# Design review: an antibody Fv against a Lactobacillaceae DUF2513 domain-containing protein

Target, a DUF2513 domain-containing protein from Lactobacillaceae: MELDYDFVRKTLIECAESEHLQGPTNKEIRNFADENHVSLNELAFTIDKMEEAGFITGKVTYSGEGPYVILIGNLTWDGNQYLNSIRNPFIWKETKQKLIDKGVTASFSVITALATAIAKQKLGL

Starting Fv, numbered sequentially along each chain: VH: QVQLQESGPGLVKPSQTLSLTCSFSGFSLTRKFMELGWIRQPSGKGLEWLAYIDRDDKKKYNPSLKSRLTISKDTSKNQVSLKITSVTAADTAVYFCARSALGIVTYWGQGTLVTVSS VL: DIQMTQSTSSLSASVGDRVTITCRASQRIANYLAWYQQKPGKAVKLLIYYVSMLASGVPSRFSGSGSGTDYTLTISSLQQEDFATYFCQQAKSNTPTFGQGTKLEIK

All structures and outcomes here are computed predictions, and none has been tested in the laboratory.

## The VL loops and CDR-H3

The first mutant combines VL Ala30Gly and VL Ser52Pro, and is predicted to bind more weakly than the starting design, which remains the template. In that template, the backbone of VL Ala30 in CDR-L1 hydrogen-bonds to target Arg87, while VL Ser52 in CDR-L2 bonds to target Gln81 and Asn84. The mutant cannot be placed reliably, so its contacts are unknown. Glycine loosens a backbone and proline constrains it, and either may disturb the shape of these loops.

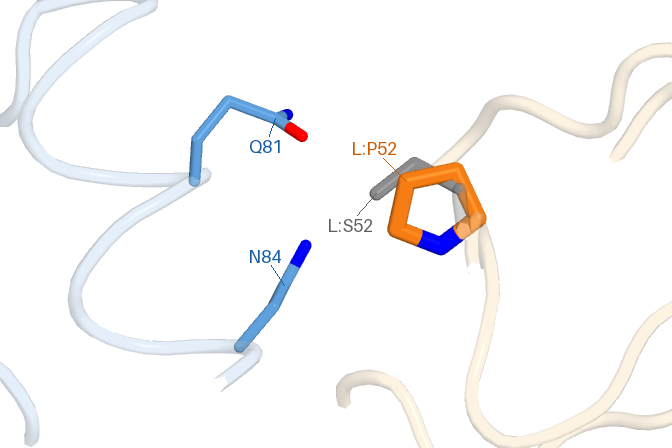
VL Ser52Pro, with the old side chain in gray, the new one in orange, and target Gln81 and Asn84 in blue. Throughout, dashed lines are the polar contacts of just the one model drawn; the text goes by what most predictions agree on, which may be fewer bonds.

VH Ile104Tyr with VH Tyr107Arg, both in CDR-H3, is predicted to be damaging. VH Ile104 rests against target Leu123, and VH Tyr107 only grazes target Gly124 and Leu125. No dependable binding mode emerges for the mutant. Adding a hydroxyl and a charge near two leucines may be unfavorable, though the two effects cannot be separated.

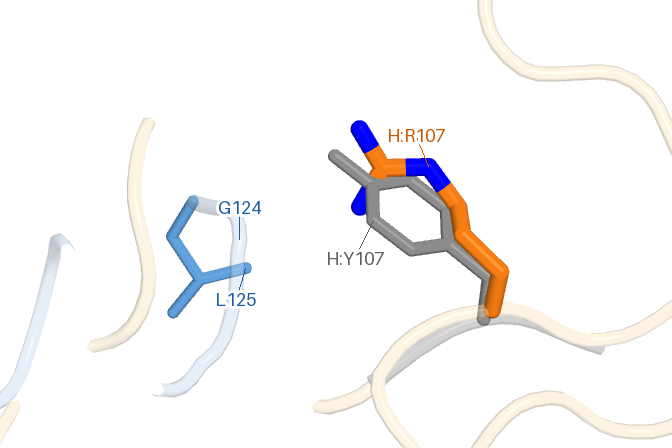
VH Tyr107Arg beside target Gly124 and Leu125.

With VH Thr106Ser and VL Tyr32His, predicted affinity is about the same. VH position 106 gives up packing against target Leu123 and Leu125 for a hydrogen bond to the Leu123 backbone. VL position 32 likewise trades packing for a hydrogen bond at target Asn88, and VL Ala30 loses its bond to target Arg87. The polar gains seem only to offset the losses, and neither mutation is kept.

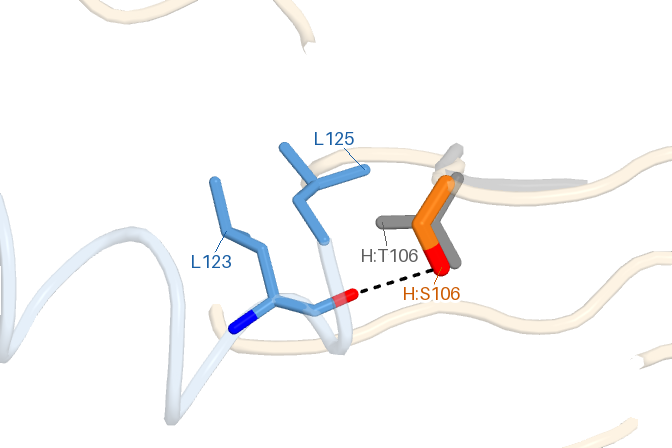
VH Thr106Ser with target Leu123 and Leu125.

The pairing of VL Ala30Met and VL Tyr50Phe is predicted to be tolerated, without enough benefit to replace the template. Methionine keeps the backbone bond to target Arg87 and adds packing against Glu17 and Arg87, while VL Met53 gains contact with target Ser85. Phenylalanine meets target Ile91 as tyrosine does, suggesting that the ring matters more than the hydroxyl in this template.

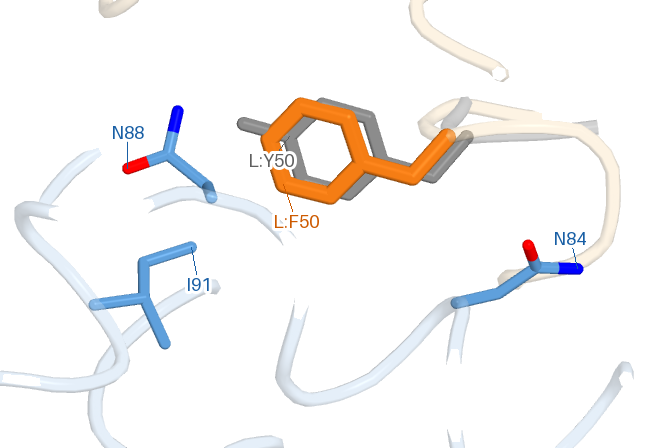
VL Tyr50Phe among target Asn84, Asn88 and Ile91.

Combining VH Tyr107His with VL Ala30Gln lowers predicted affinity. The original residues supply a glancing contact with target Gly124 and Leu125 and the backbone bond to target Arg87, respectively, and the mutant's placement is uncertain. Glutamine could in principle make the same backbone bond, so the contacts offer no clear explanation.

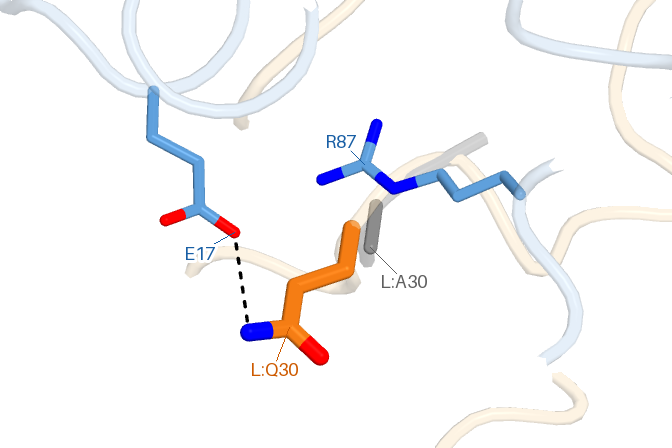
VL Ala30Gln near target Glu17 and Arg87.

## Around target Asn84, Arg87 and Leu125

VH Met34Tyr, VL Ala30Glu and VL Ala55Arg together are predicted to be advantageous, and this mutant becomes the template. Neither VH Met34 in CDR-H1 nor VL Ala55 in CDR-L2 has a consistent target contact. Their replacements reach the target's C-terminal end: tyrosine brushes Lys122, Leu123 and Gly124, and arginine lies against Leu125. VL Glu30 retains the backbone bond to target Arg87 and also packs against that oppositely charged residue. Any of the three could contribute to the gain.

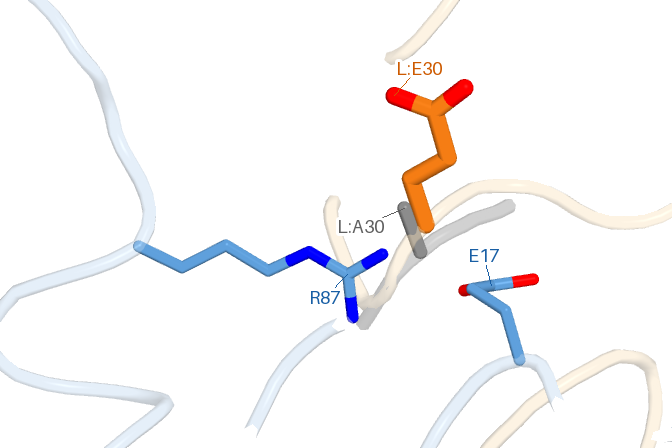
VL Ala30Glu alongside target Glu17 and Arg87.

With VH Arg55Ile, VL Glu30Ser and VL Ser52Val, the modelled interface deteriorates sharply, and the template stands. VH Arg55, in CDR-H2, has no persistent target contact to lose. The VL mutations remove the glutamate beside target Arg87 and the hydroxyl available to target Gln81 and Asn84. Without a trustworthy model of the mutant complex, the loss cannot be assigned to any one change.

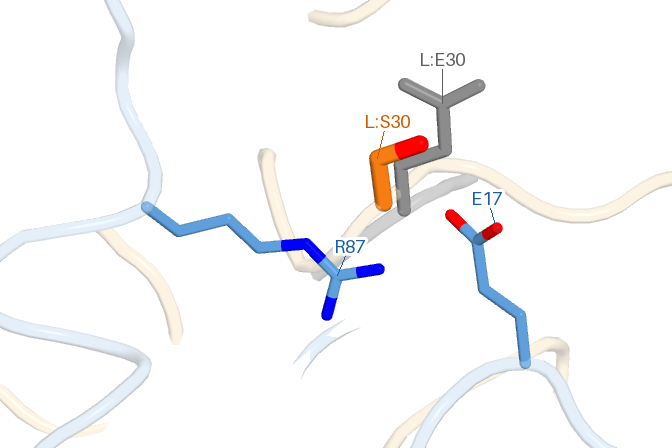
VL Glu30Ser with target Glu17 and Arg87.

VL Asn31Thr plus VL Val51Thr leaves predicted affinity essentially unchanged. VL Thr31 preserves the hydrogen bond to target Asn84 and adds packing there, while VL Thr51 skims Asn84 just as the similarly shaped valine does. These conservative exchanges appear to do the same work as the originals and are not carried forward.

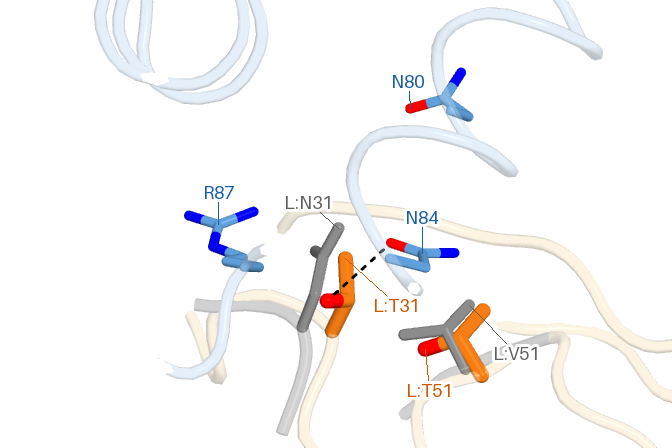
VL Asn31Thr and VL Val51Thr near target Asn80, Asn84 and Arg87.

The mutant carrying VH Ile104Phe and VL Ser52Val is predicted to bind more tightly and is the new template. Phenylalanine maintains the contact with target Leu123 and offers a broader nonpolar face. Valine replaces the serine's hydrogen bonds with packing against target Gln81, Asn84 and Ser85. Nearby, VL Asn31 now packs against target Asn84 and bonds to its backbone, and VL Tyr32 gains a bond to target Asn88. VH Phe33 loses contact with target Phe90, and VL Glu30 loses its backbone bond to target Arg87.

Better packing plausibly outweighs the losses. However, VL Ser52Val also occurs in the earlier, much weaker triple mutant, so the accompanying mutations evidently matter.

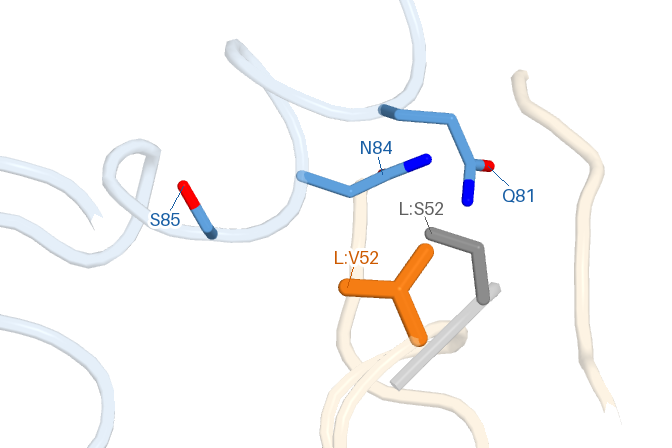
VL Ser52Val beside target Gln81, Asn84 and Ser85.

## CDR-H1 and the VL contact surface

VH Tyr34Phe with VL Val51Ala is predicted to be severely damaging. In the template, VH Tyr34 lightly touches target Lys122, Leu123 and Gly124, and VL Val51 now sits against target Asn84. The mutant finds no well-defined position. Removing a hydroxyl near the target backbone, or trimming the side chain against Asn84, could be responsible.

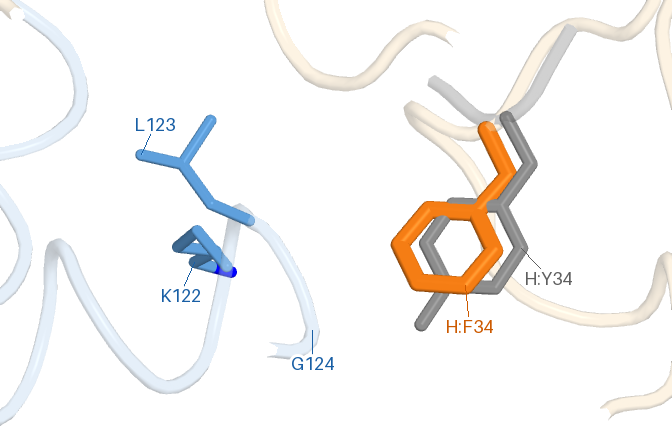
VH Tyr34Phe near target Lys122, Leu123 and Gly124.

When VL Arg55Phe is paired with VL Ser56Glu, predicted affinity is far lower. VL Arg55 by now makes only marginal contact with target Leu125, as does VL Ser56 with target Lys120, and the mutant's contacts are unresolved. Such light contacts hardly explain the drop. One possibility is that a more negative CDR-L2 suits the target's terminal carboxylate poorly.

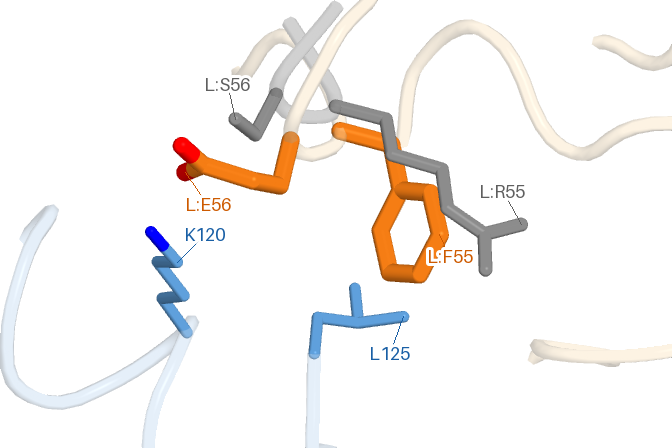
VL Arg55Phe and VL Ser56Glu, laid onto the template's pose, with target Lys120 and Leu125.

VL Glu30Trp and VL Met53Leu cause a large decrease in predicted affinity. VL Glu30 contacts target Arg87 but lies near the like charge of target Glu17, while VL Met53 fits against target Ser85, Thr116 and Ala119. Although tryptophan removes the like charge, the mutant has no convincing fit. The indole may be too bulky, or branched leucine may fail to follow the surface as flexible methionine does.

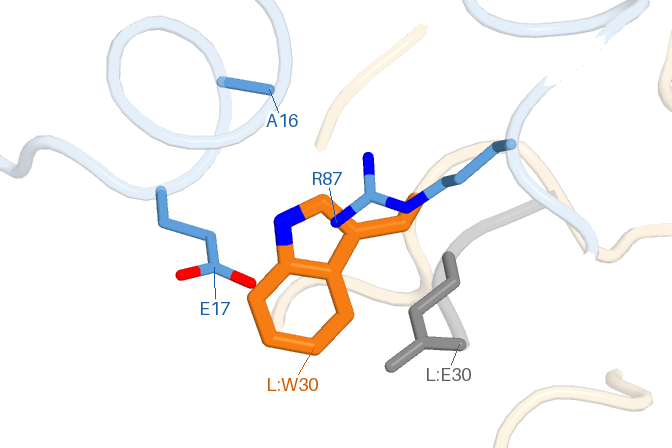
VL Glu30Trp with target Ala16, Glu17 and Arg87.

A mutant with VH Tyr34Thr and VH Tyr107Asn is predicted to bind much more weakly. Both tyrosines border the target's tail, VH Tyr34 loosely at Lys122 through Gly124 and VH Tyr107 now packed against Leu125. The new contacts cannot be established, but two short polar side chains would probably leave this tail less well covered.

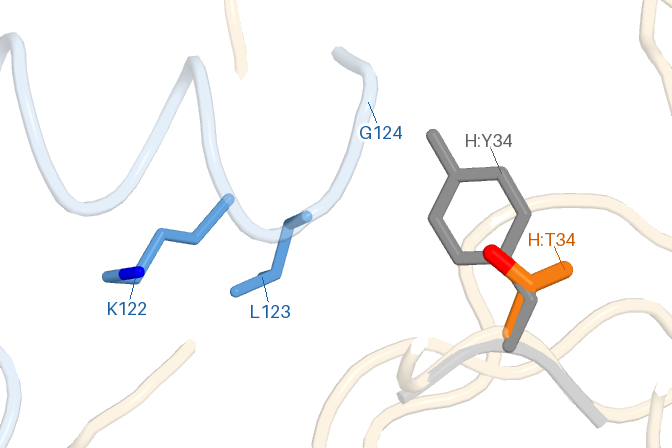
VH Tyr34Thr, superimposed on the template's pose, beside target Lys122, Leu123 and Gly124.

The next mutant has VH Tyr34Leu and VL Asn31Thr, and its modelled interface deteriorates. Leucine loses the tyrosine's light contact with the target's tail. VL Thr31 still meets target Arg87 and forms a bond to Asn88, but gives up the asparagine's packing and backbone bond at Asn84. VL Arg28 loses its bond to the target Ala16 backbone and comes near the like-charged Arg87, while VL Glu30 leaves both target Glu17 and Arg87. Since VL Asn31Thr is tolerated in an earlier pairing, the cost may come from the leucine or from the changed template.

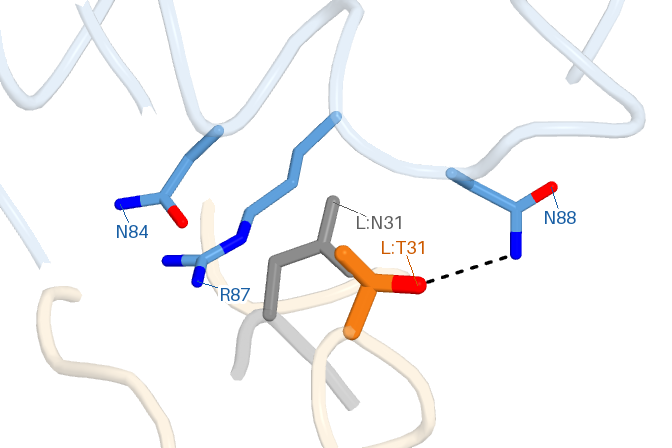
VL Asn31Thr among target Asn84, Arg87 and Asn88.

Together, VL Tyr50Ser and VL Val52Thr are predicted to be highly damaging, so the template is again unchanged. VL Tyr50 here bonds to target Asn88 and packs against Asn88, Ile91 and Ala119, while VL Val52 covers target Gln81, Asn84 and Ser85. The mutant's orientation is unreliable. Serine presumably cannot span the ring's contacts, and threonine makes the neighboring patch more polar.

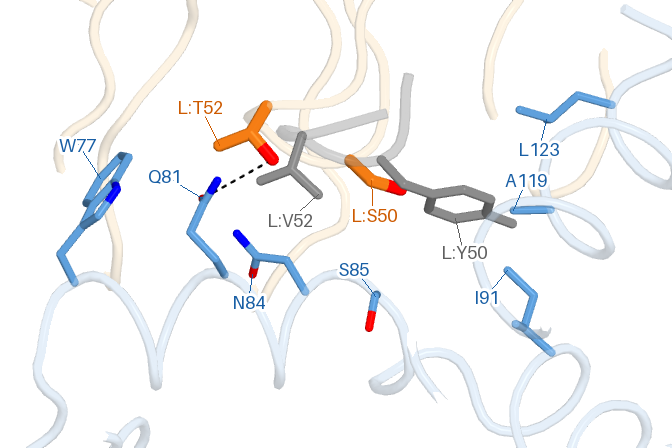
VL Tyr50Ser and VL Val52Thr with target residues including Gln81, Asn84, Ser85, Ile91 and Ala119.

## Around target Phe90, Lys122 and Leu123

With VH Phe33His and VH Leu102Trp, predicted affinity increases, and both mutations enter the template. Neither residue at VH position 33 holds a stable target contact. In CDR-H3, tryptophan keeps the leucine's contacts with target Lys122 and Leu123 and extends to Phe90. VH Tyr34 now hydrogen-bonds to the backbone of target Lys122, Leu123 and Gly124, although VL Tyr50 loses its bond to target Asn88. The larger ring and the better-held tail are plausible causes, but an indirect contribution from histidine cannot be excluded.

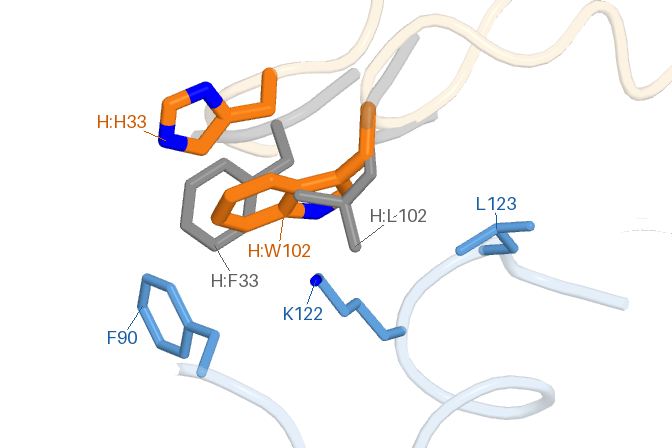
VH Leu102Trp and VH Phe33His with target Phe90, Lys122 and Leu123.

Introducing VH Ala101Trp, VL Tyr50Asp and VL Met53Gln makes predicted affinity far lower, and none is retained. VH Ala101 sits against target Leu123, where tryptophan may not fit. VL Tyr50 contacts target Ile91 and Ala119 and now bonds to Lys122, while VL Met53 lies across target Ser85, Thr116 and Ala119. With no credible placement for the mutant, crowding and lost nonpolar packing both remain possible explanations.

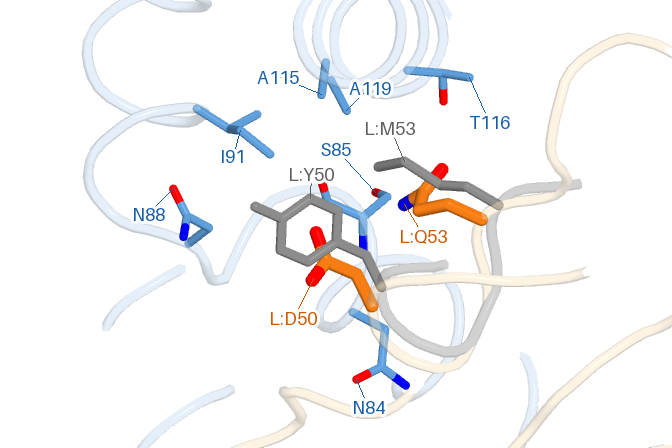
VL Tyr50Asp and VL Met53Gln, overlaid on the template's pose, with target residues including Ser85, Ile91, Thr116 and Ala119.

## The interface as a whole

The best design carries VH Phe33His, Met34Tyr, Leu102Trp and Ile104Phe, together with VL Ala30Glu, Ser52Val and Ala55Arg. It is predicted to bind far more tightly than the starting Fv, with moderate confidence in the modelled interface.

Its sequence is: VH: QVQLQESGPGLVKPSQTLSLTCSFSGFSLTRKHYELGWIRQPSGKGLEWLAYIDRDDKKKYNPSLKSRLTISKDTSKNQVSLKITSVTAADTAVYFCARSAWGFVTYWGQGTLVTVSS VL: DIQMTQSTSSLSASVGDRVTITCRASQRIENYLAWYQQKPGKAVKLLIYYVVMLRSGVPSRFSGSGSGTDYTLTISSLQQEDFATYFCQQAKSNTPTFGQGTKLEIK

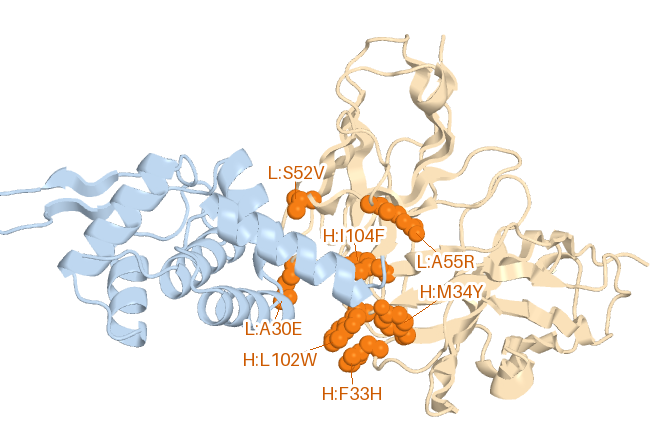
The whole complex, with the target in pale blue, the Fv in pale orange, and side chains that differ from the start as orange spheres.

The predictions favor a binder that surrounds the target's C-terminal leucines with nonpolar surface and hydrogen-bonds to the adjoining backbone. VH Ala101, Trp102, Phe104 and Thr106 gather around target Leu123, with the tryptophan also reaching Phe90. VH Thr106, VH Tyr107 and VL Tyr49 cover target Leu125. VH Arg31, Tyr34 and Arg99 supply bonds to the target backbone from Gln121 to Gly124.

Along the target's helices, the favored arrangement has an aromatic ring at VL position 50 against target Ile91 and Ala119, compact side chains such as valine at VL positions 51 and 52 against target Asn84, and methionine at VL position 53. VL Arg28, Asn31 and Tyr32 bond to target Ala16, Asn84 and Asn88, respectively, and the VL framework from Ser65 to Ser67 reaches target Trp77, Asn80 and Asn84. VL position 30 is less clear-cut: alanine, methionine and glutamate are all accommodated, and the glutamate remains close to the like charge of target Glu17.

The predictions argue against replacing VH Tyr34 or Tyr107, putting a small polar residue at VL position 50, exchanging VL Met53, making CDR-L2 more acidic, or placing tryptophan at VH position 101 or VL position 30. Every mutant contains more than one mutation, so these cautions rest on combinations and remain inferences for any single position.